Computed effects of edits to a nanobody against a DUF4325 protein

The target was a bacterial DUF4325 domain-containing protein.

Target sequence: MLIKVKSLVGTSVSSRKDGRKLRRKILDTLANSQESVIVDFGGMEIASVSFLDEGIALLLEDITIEEMGKKVKVINIDELDRKLLNFITLSRKKERDTLQQGE

Starting nanobody sequence: QVQLQESGGGLVQAGGSLRLSCAGSGRTSSILGMAWFRQAPGKEREFVSSILFSDGTTVYRDSVKGRFTIARDNAANAVYLQMNSLKPEDTAVYYCAALARGDMELYWGQGTQVTVSS

Folding the sequences together gives this model.
Amino acid sequence: MLIKVKSLVGTSVSSRKDGRKLRRKILDTLANSQESVIVDFGGMEIASVSFLDEGIALLLEDITIEEMGKKVKVINIDELDRKLLNFITLSRKKERDTLQQGE
Amino acid sequence: QVQLQESGGGLVQAGGSLRLSCAGSGRTSSILGMAWFRQAPGKEREFVSSILFSDGTTVYRDSVKGRFTIARDNAANAVYLQMNSLKPEDTAVYYCAALARGDMELYWGQGTQVTVSS
């Protein structure tokens, strides 16, 4: 299942509102088909840290990082944004794990 | 709301070592982790290393593994990057970045020049 981010939110995004639209679409797609989702950043100029966090990294509120790695594939994202997304996602995963371990 | 100050850059011969430091000020209690990036002339900025404050997990770019070490100085709300066995290809401006809870934005320092001569 392919989600073209440009078609969903436009060419340049910096808002968490646009990130929530993306995250909602990903979750709805996963709920409806059990198939993996391809999130295509083709044609995008800038994906802010806030957008990447709200749209992709916050999926960890609903799925595990293992499920994310298997079911959510991000393509056509530049190398810096991919590294930023990875840093944000790992930061959220580890913070959650620490809270779960500390109770 | 987080300000970052890098230091420790300079000129060093290949095979040498440098230690970069990055000190945070402002709302440092909101920092989830810190990272080092670098940018050589005519190239894109690239990831070097990161450390998460929650449990100390570190990540390194493959080309620097075994040569660079990132560590947190808890007493100073700072991180440092120990760079050993430096190579000319490590020449770049090195930037510190901090990821802050709340707005989930990266805050960047102004950069420090590292030059490795052959």

All structures and effects described here were computed, and none was measured by experiment.

Round 1 made the edit M104->D in CDR3 of the starting nanobody (residues are numbered sequentially along each chain). The methionine had packed against target D53 and R92. The edit was predicted to weaken binding, and the starting design remained the current lead. The variant could not be placed reliably on the target. Aspartate probably lacked the reach for this packing, and it may have brought a negative charge too near target D53.

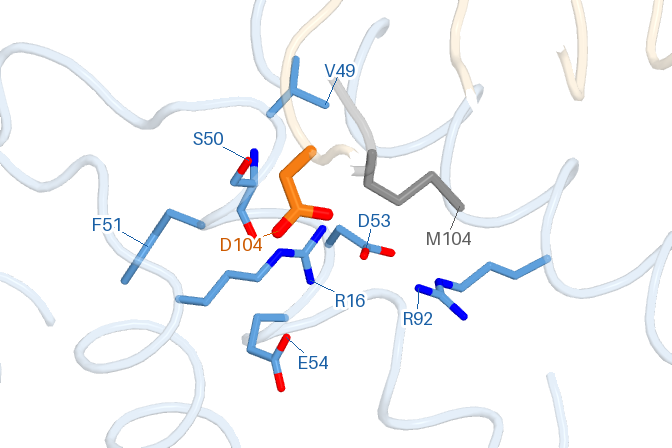
M104->D is overlaid on the earlier design's pose, with the old side chain in gray, the new one in orange and target residues, including R16, D53 and R92, in blue. These views use one predicted model apiece and draw its polar contacts as dashes; the discussion ignores those that don't recur across predictions.

Round 2 combined G33->L/L106->I. In CDR1, G33 had only grazed target F87, while L106 in CDR3 had rested on target V49 and L84. The pair was computed to be strongly unfavorable and was discarded. No dependable binding geometry emerged. A leucine in place of glycine may have crowded the loop, or the branching of isoleucine may have fitted the nonpolar patch poorly, but the two effects could not be separated.

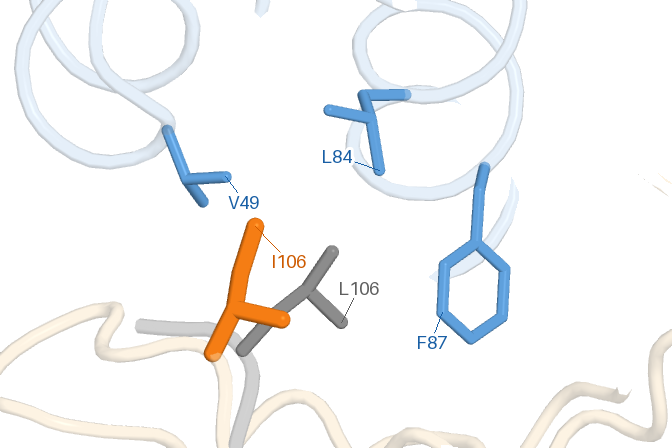
L106->I is superimposed on the earlier pose beside target V49, L84 and F87.

Round 3 tested L32->N/D103->Q. L32 in CDR1 had made marginal contact with target E95, and D103 in CDR3 had formed a backbone hydrogen bond with target R16. Together the edits were predicted to weaken binding. The position of the variant was uncertain, so the contacts offered no explanation, and either loop could have been responsible.

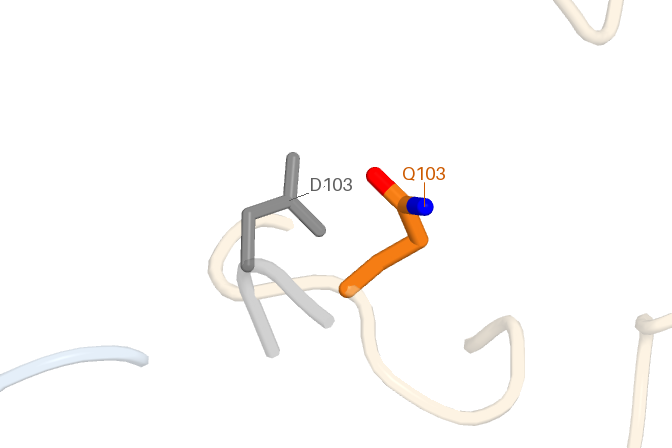
D103->Q is shown with no target residue close enough to be drawn.

In round 4, G33->D/L106->I again replaced the glycine at the edge of target F87 and the leucine lying on target V49 and L84. This combination was computed to be unfavorable, and it yielded no trustworthy model of the complex. The loss was smaller than in round 2, suggesting that position 33 tolerated aspartate better than leucine. The shared isoleucine edit may have contributed to both losses.

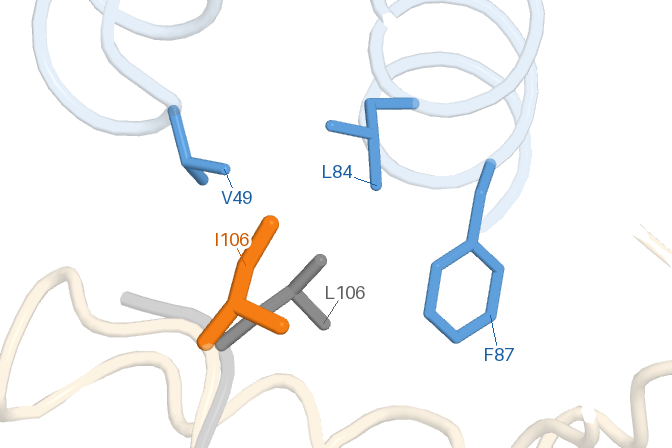
Target V49, L84 and F87 surround L106->I in an overlay on the earlier pose.

Round 5 introduced D103->E alone, lengthening the residue that had a backbone hydrogen bond with target R16. Although it preserved the charge, the edit was predicted to weaken binding, and the bound arrangement was left unresolved. A backbone contact does not readily explain a side-chain preference. One possibility is that the shorter aspartate helped hold CDR3 in shape.

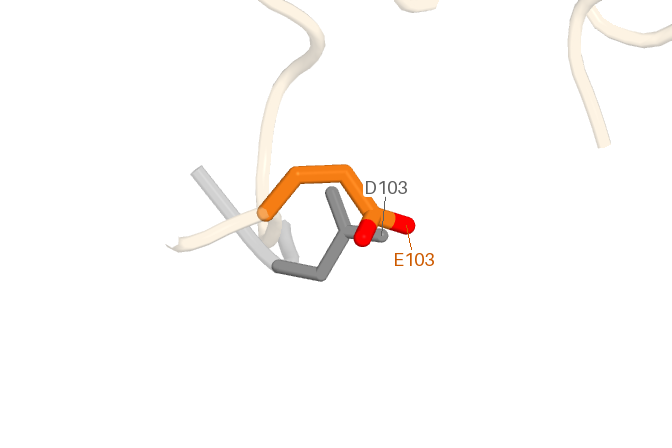
D103->E is laid onto the earlier pose, with no target residue near enough to appear.

Round 6 paired T57->W/E105->M. T57 in CDR2 had lightly brushed target L90 and K94, and E105 in CDR3 had made a hydrogen bond to target S50. The computed effect was unfavorable, and no new contacts could be assigned with confidence. Methionine is a poor substitute for a carboxylate as a hydrogen-bond acceptor, which may account for the loss, although the bulky tryptophan could also have played a part.

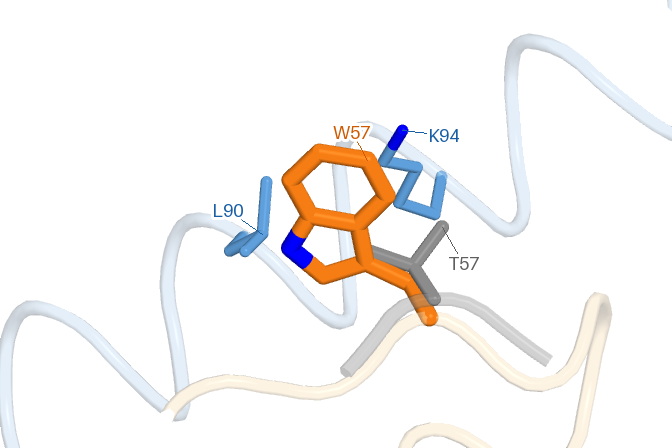
T57->W is shown next to target L90 and K94.

Round 7 made the edit V59->E at a CDR2 position that had no consistent contact with the target. Predicted binding was essentially unchanged, and the starting design stayed the current lead. The glutamate formed a salt bridge with target K83. Such ion pairs often add little at an exposed edge, where both charges are already well solvated, and that may have been the case here.

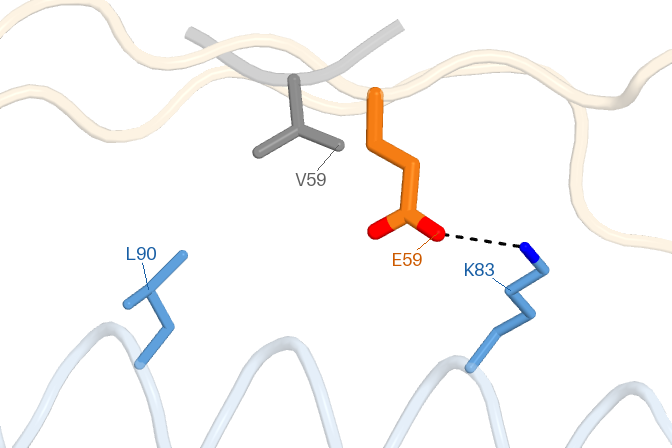
V59->E appears with target K83 and L90.

Round 8 applied T57->E/E105->Y, replacing the threonine that skimmed target L90 and K94 and the glutamate that hydrogen-bonded to target S50. These edits were predicted to weaken binding, and the variant had no well-defined placement. As in round 6, removal of binder E105 was a plausible cause, but position 57 had changed both times, so the attribution was tentative.

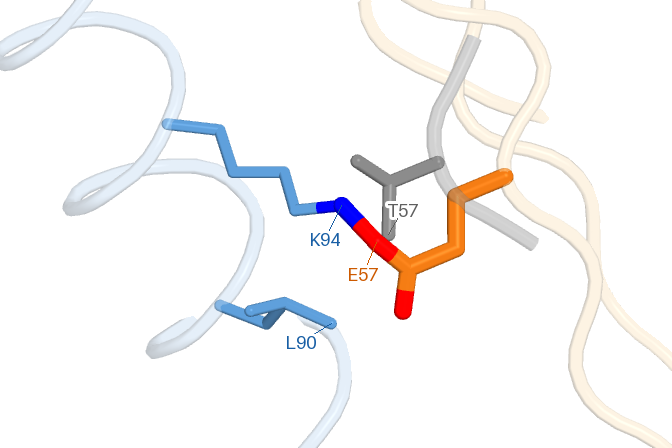
T57->E is drawn alongside target L90 and K94.

In round 9, L52->R altered a CDR2 leucine that had packed against target F87, L90 and S91. The edit was computed to be highly unfavorable. No reliable complex was obtained. The leucine had covered a largely nonpolar stretch of target helix, where a long, charged arginine would probably be costly to bury and might also be repelled by nearby target K94.

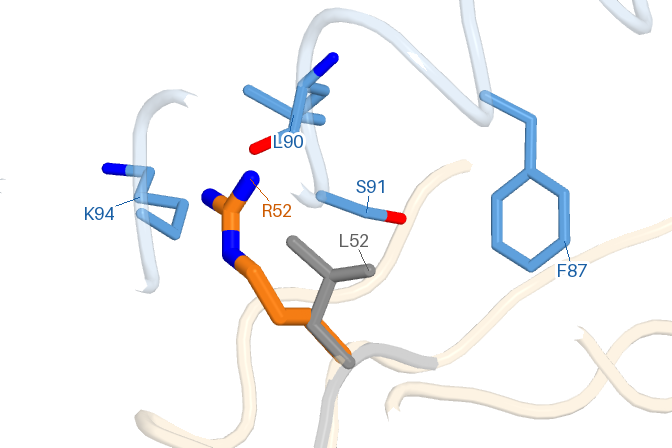
L52->R is overlaid on the earlier pose among target F87, L90, S91 and K94.

Round 10 tested L99->T in CDR3, where the leucine had lain against target F87 and I88. The substitution was predicted to weaken binding and left the binding mode in doubt. Threonine is shorter and more polar than leucine, and it probably covered these two hydrophobic side chains less completely.

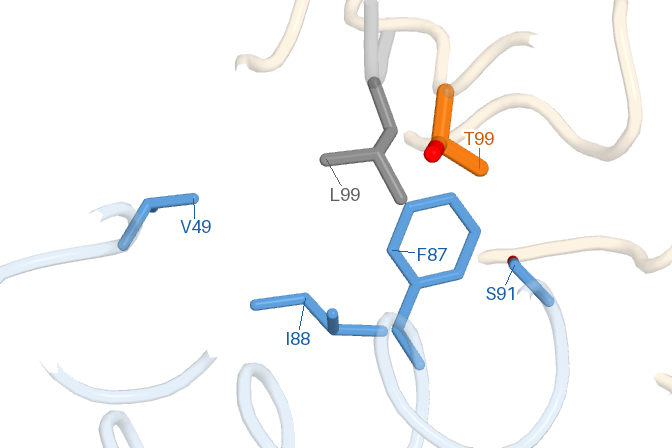
L99->T is shown with target V49, F87, I88 and S91.

Round 11 removed a small CDR2 side chain with S50->G. This binder serine had packed against target F87. Its removal was computed to be unfavorable, and the variant could not be positioned with any certainty. Glycine may have left a gap beside the aromatic ring or made the strand supporting CDR2 more flexible.

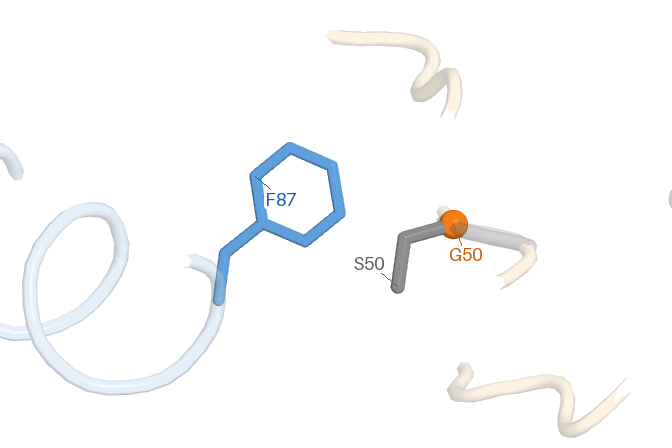
The binder edit S50->G is superimposed on the earlier pose next to target F87.

Round 12 made the single edit L106->S, replacing the leucine that had contacted target V49 and L84. Binding was predicted to weaken. The model was too uncertain to show new contacts, but a small hydroxyl side chain would be expected to leave this nonpolar patch poorly covered. Unlike rounds 2 and 4, this round tied a loss to position 106 itself.

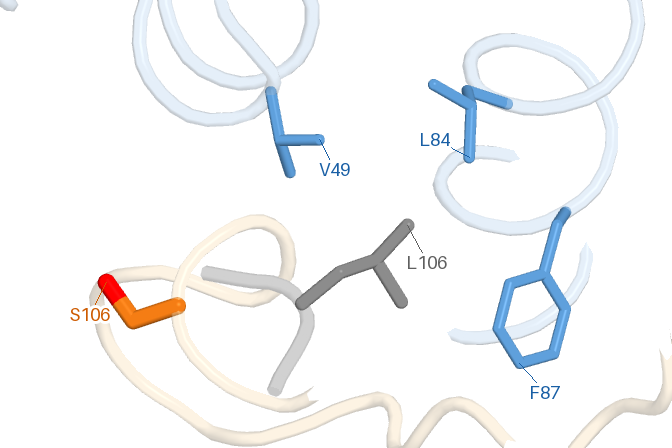
L106->S is laid onto the earlier pose near target V49, L84 and F87.

Round 13 combined M34->L/D103->Q. M34 in CDR1 had made only glancing contact with target F87, and D103 had its backbone hydrogen bond with target R16. The combination was computed to be unfavorable and gave no settled pose. All three variants that replaced D103 had now fared poorly, consistent with a preference for aspartate, although an effect of the edit at position 34 could not be excluded.

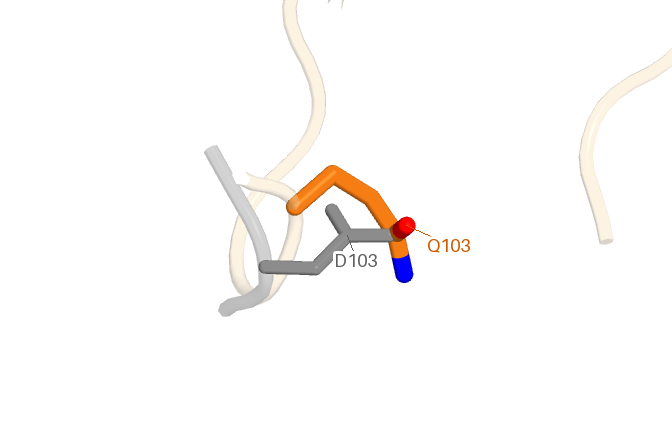
D103->Q is overlaid on the earlier pose, with no target residue within drawing range.

Round 14 introduced A35->V/T57->Y. A35 in CDR1 had packed against target F87, whereas T57 had scarcely reached target L90 and K94. The pair was predicted to strengthen binding greatly, and this variant became the current lead. V35 kept the contact with target F87, Y57 packed against target L90 and K94, and binder framework residue R45 gained a contact with target L80. Valine may have filled the space beside the phenyl ring more fully, while the tyrosine ring probably gave the leucine and the aliphatic part of the lysine a broad surface to rest on. Neither edit was tested alone, so the gain could be credited only to the pair.

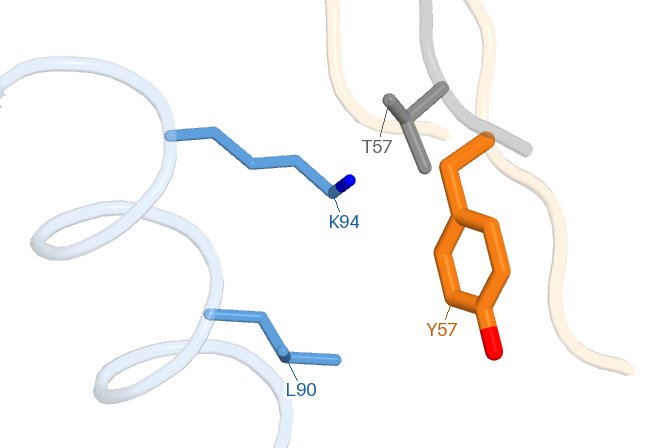
T57->Y is shown beside target L90 and K94.

Round 15 added L52->D/M104->S to the current lead, in which L52 contacted target F87, L90, S91 and K94, and M104 lay against target D53 and R92. The computed effect was strongly unfavorable, and the edits were dropped. No credible bound structure was found. Both edits exchanged a sizeable nonpolar side chain for a short polar one, so packing was probably lost at two separate sites, in keeping with rounds 1 and 9.

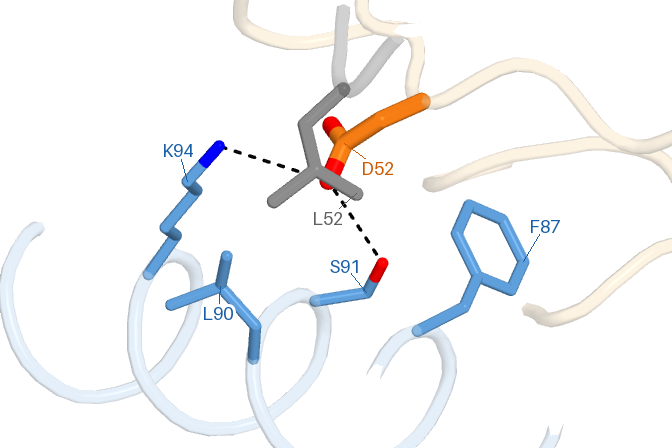
L52->D appears among target F87, L90, S91 and K94.

In round 16, L52->I replaced the same leucine, which rested on target F87, L90, S91 and K94, with its isomer. The edit was computed to be favorable and was carried into the current lead. I52 retained the contacts with target F87, L90 and K94 but no longer touched S91, while binder L32 now packed against target S91 and E95. A close approach between two negative charges, binder E44 and target D78, also disappeared. Isoleucine preserved the nonpolar character that arginine and aspartate lacked, and its different shape may have let the nanobody settle more snugly along the helix.

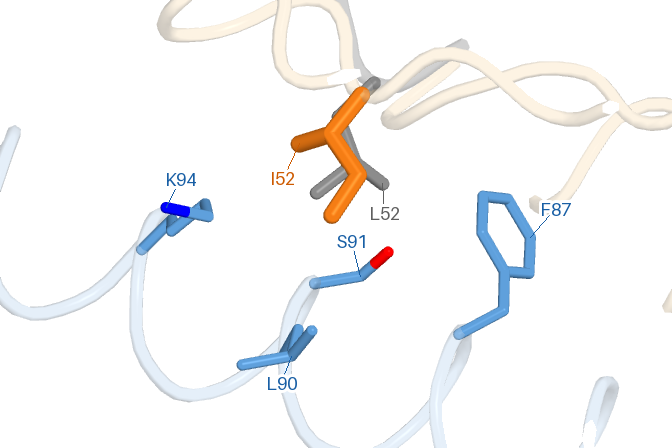
L52->I is drawn with target F87, L90, S91 and K94.

Round 17 tested L99->Y, enlarging the CDR3 residue that packed against target F87 and I88. This edit was predicted to weaken binding markedly and was not kept. The tyrosine maintained both contacts, reached target S91 and formed hydrogen bonds with target D53 and R92. Elsewhere, binder S54 gained a contact with target K94, and binder L32 lost its contact with target S91. These mostly added contacts did not explain so large a loss. The ring may have been too bulky for the site, or its hydrogen bonds may not have repaid the cost of burying a hydroxyl group.

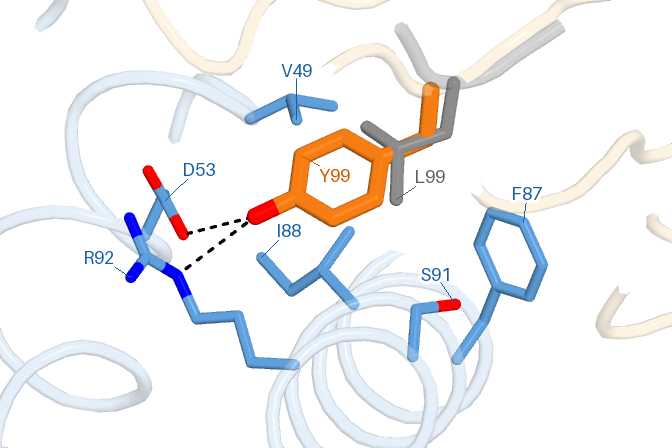
L99->Y is shown with target V49, D53, F87, I88, S91 and R92.

The best design overall was that of round 16, which carried A35->V/L52->I/T57->Y. It was predicted to bind far more strongly than the starting nanobody, and its interface was modelled with moderate confidence.

Final nanobody sequence: QVQLQESGGGLVQAGGSLRLSCAGSGRTSSILGMVWFRQAPGKEREFVSSIIFSDGYTVYRDSVKGRFTIARDNAANAVYLQMNSLKPEDTAVYYCAALARGDMELYWGQGTQVTVSS

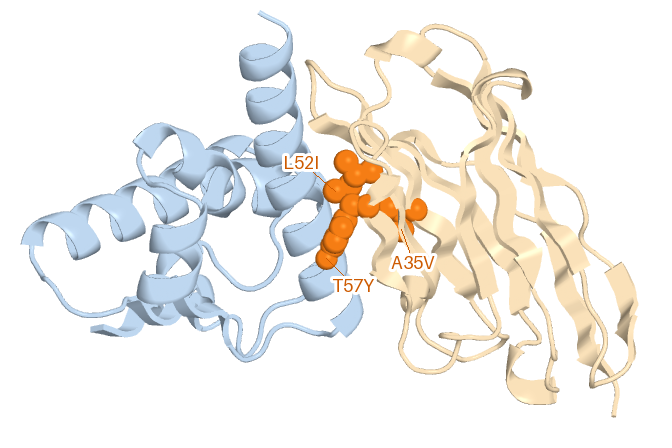
The whole final complex is shown with the target in pale blue, the binder in pale orange and the side chains that differ from the start as orange spheres.

Taken together, the predictions favored close nonpolar packing on the helical target surface around F87, I88 and L90. Binder V35, S50, I52 and L99 surrounded target F87, and Y57 extended the packing across target L90 and K94. Position 52 did best with isoleucine, position 99 preferred leucine to both a smaller and a larger polar residue, and position 50 preferred serine to glycine. Valine at 35 and tyrosine at 57 were favored as a pair. Binder framework residues F37, R45 and F47 covered target L80, K83 and L84, and binder D55 and R101 formed salt bridges with target K94 and E95, respectively, but none of these positions was varied.

Further along CDR3, the predictions favored keeping aspartate at 103 near target R16, the long methionine at 104 against target D53 and R92, and leucine at 106 on target V49. With less certainty, they also supported glycine at 33 in CDR1 and glutamate at 105, which engaged target R16 and S50 in the final model. They argued against placing a charge at 52, shortening 99, 104 or 106 to small polar residues, and enlarging 99 to tyrosine. An added salt bridge or hydrogen bond was not in itself enough to improve predicted binding, and the gains came from adjusting the size and shape of uncharged side chains already facing the target helix.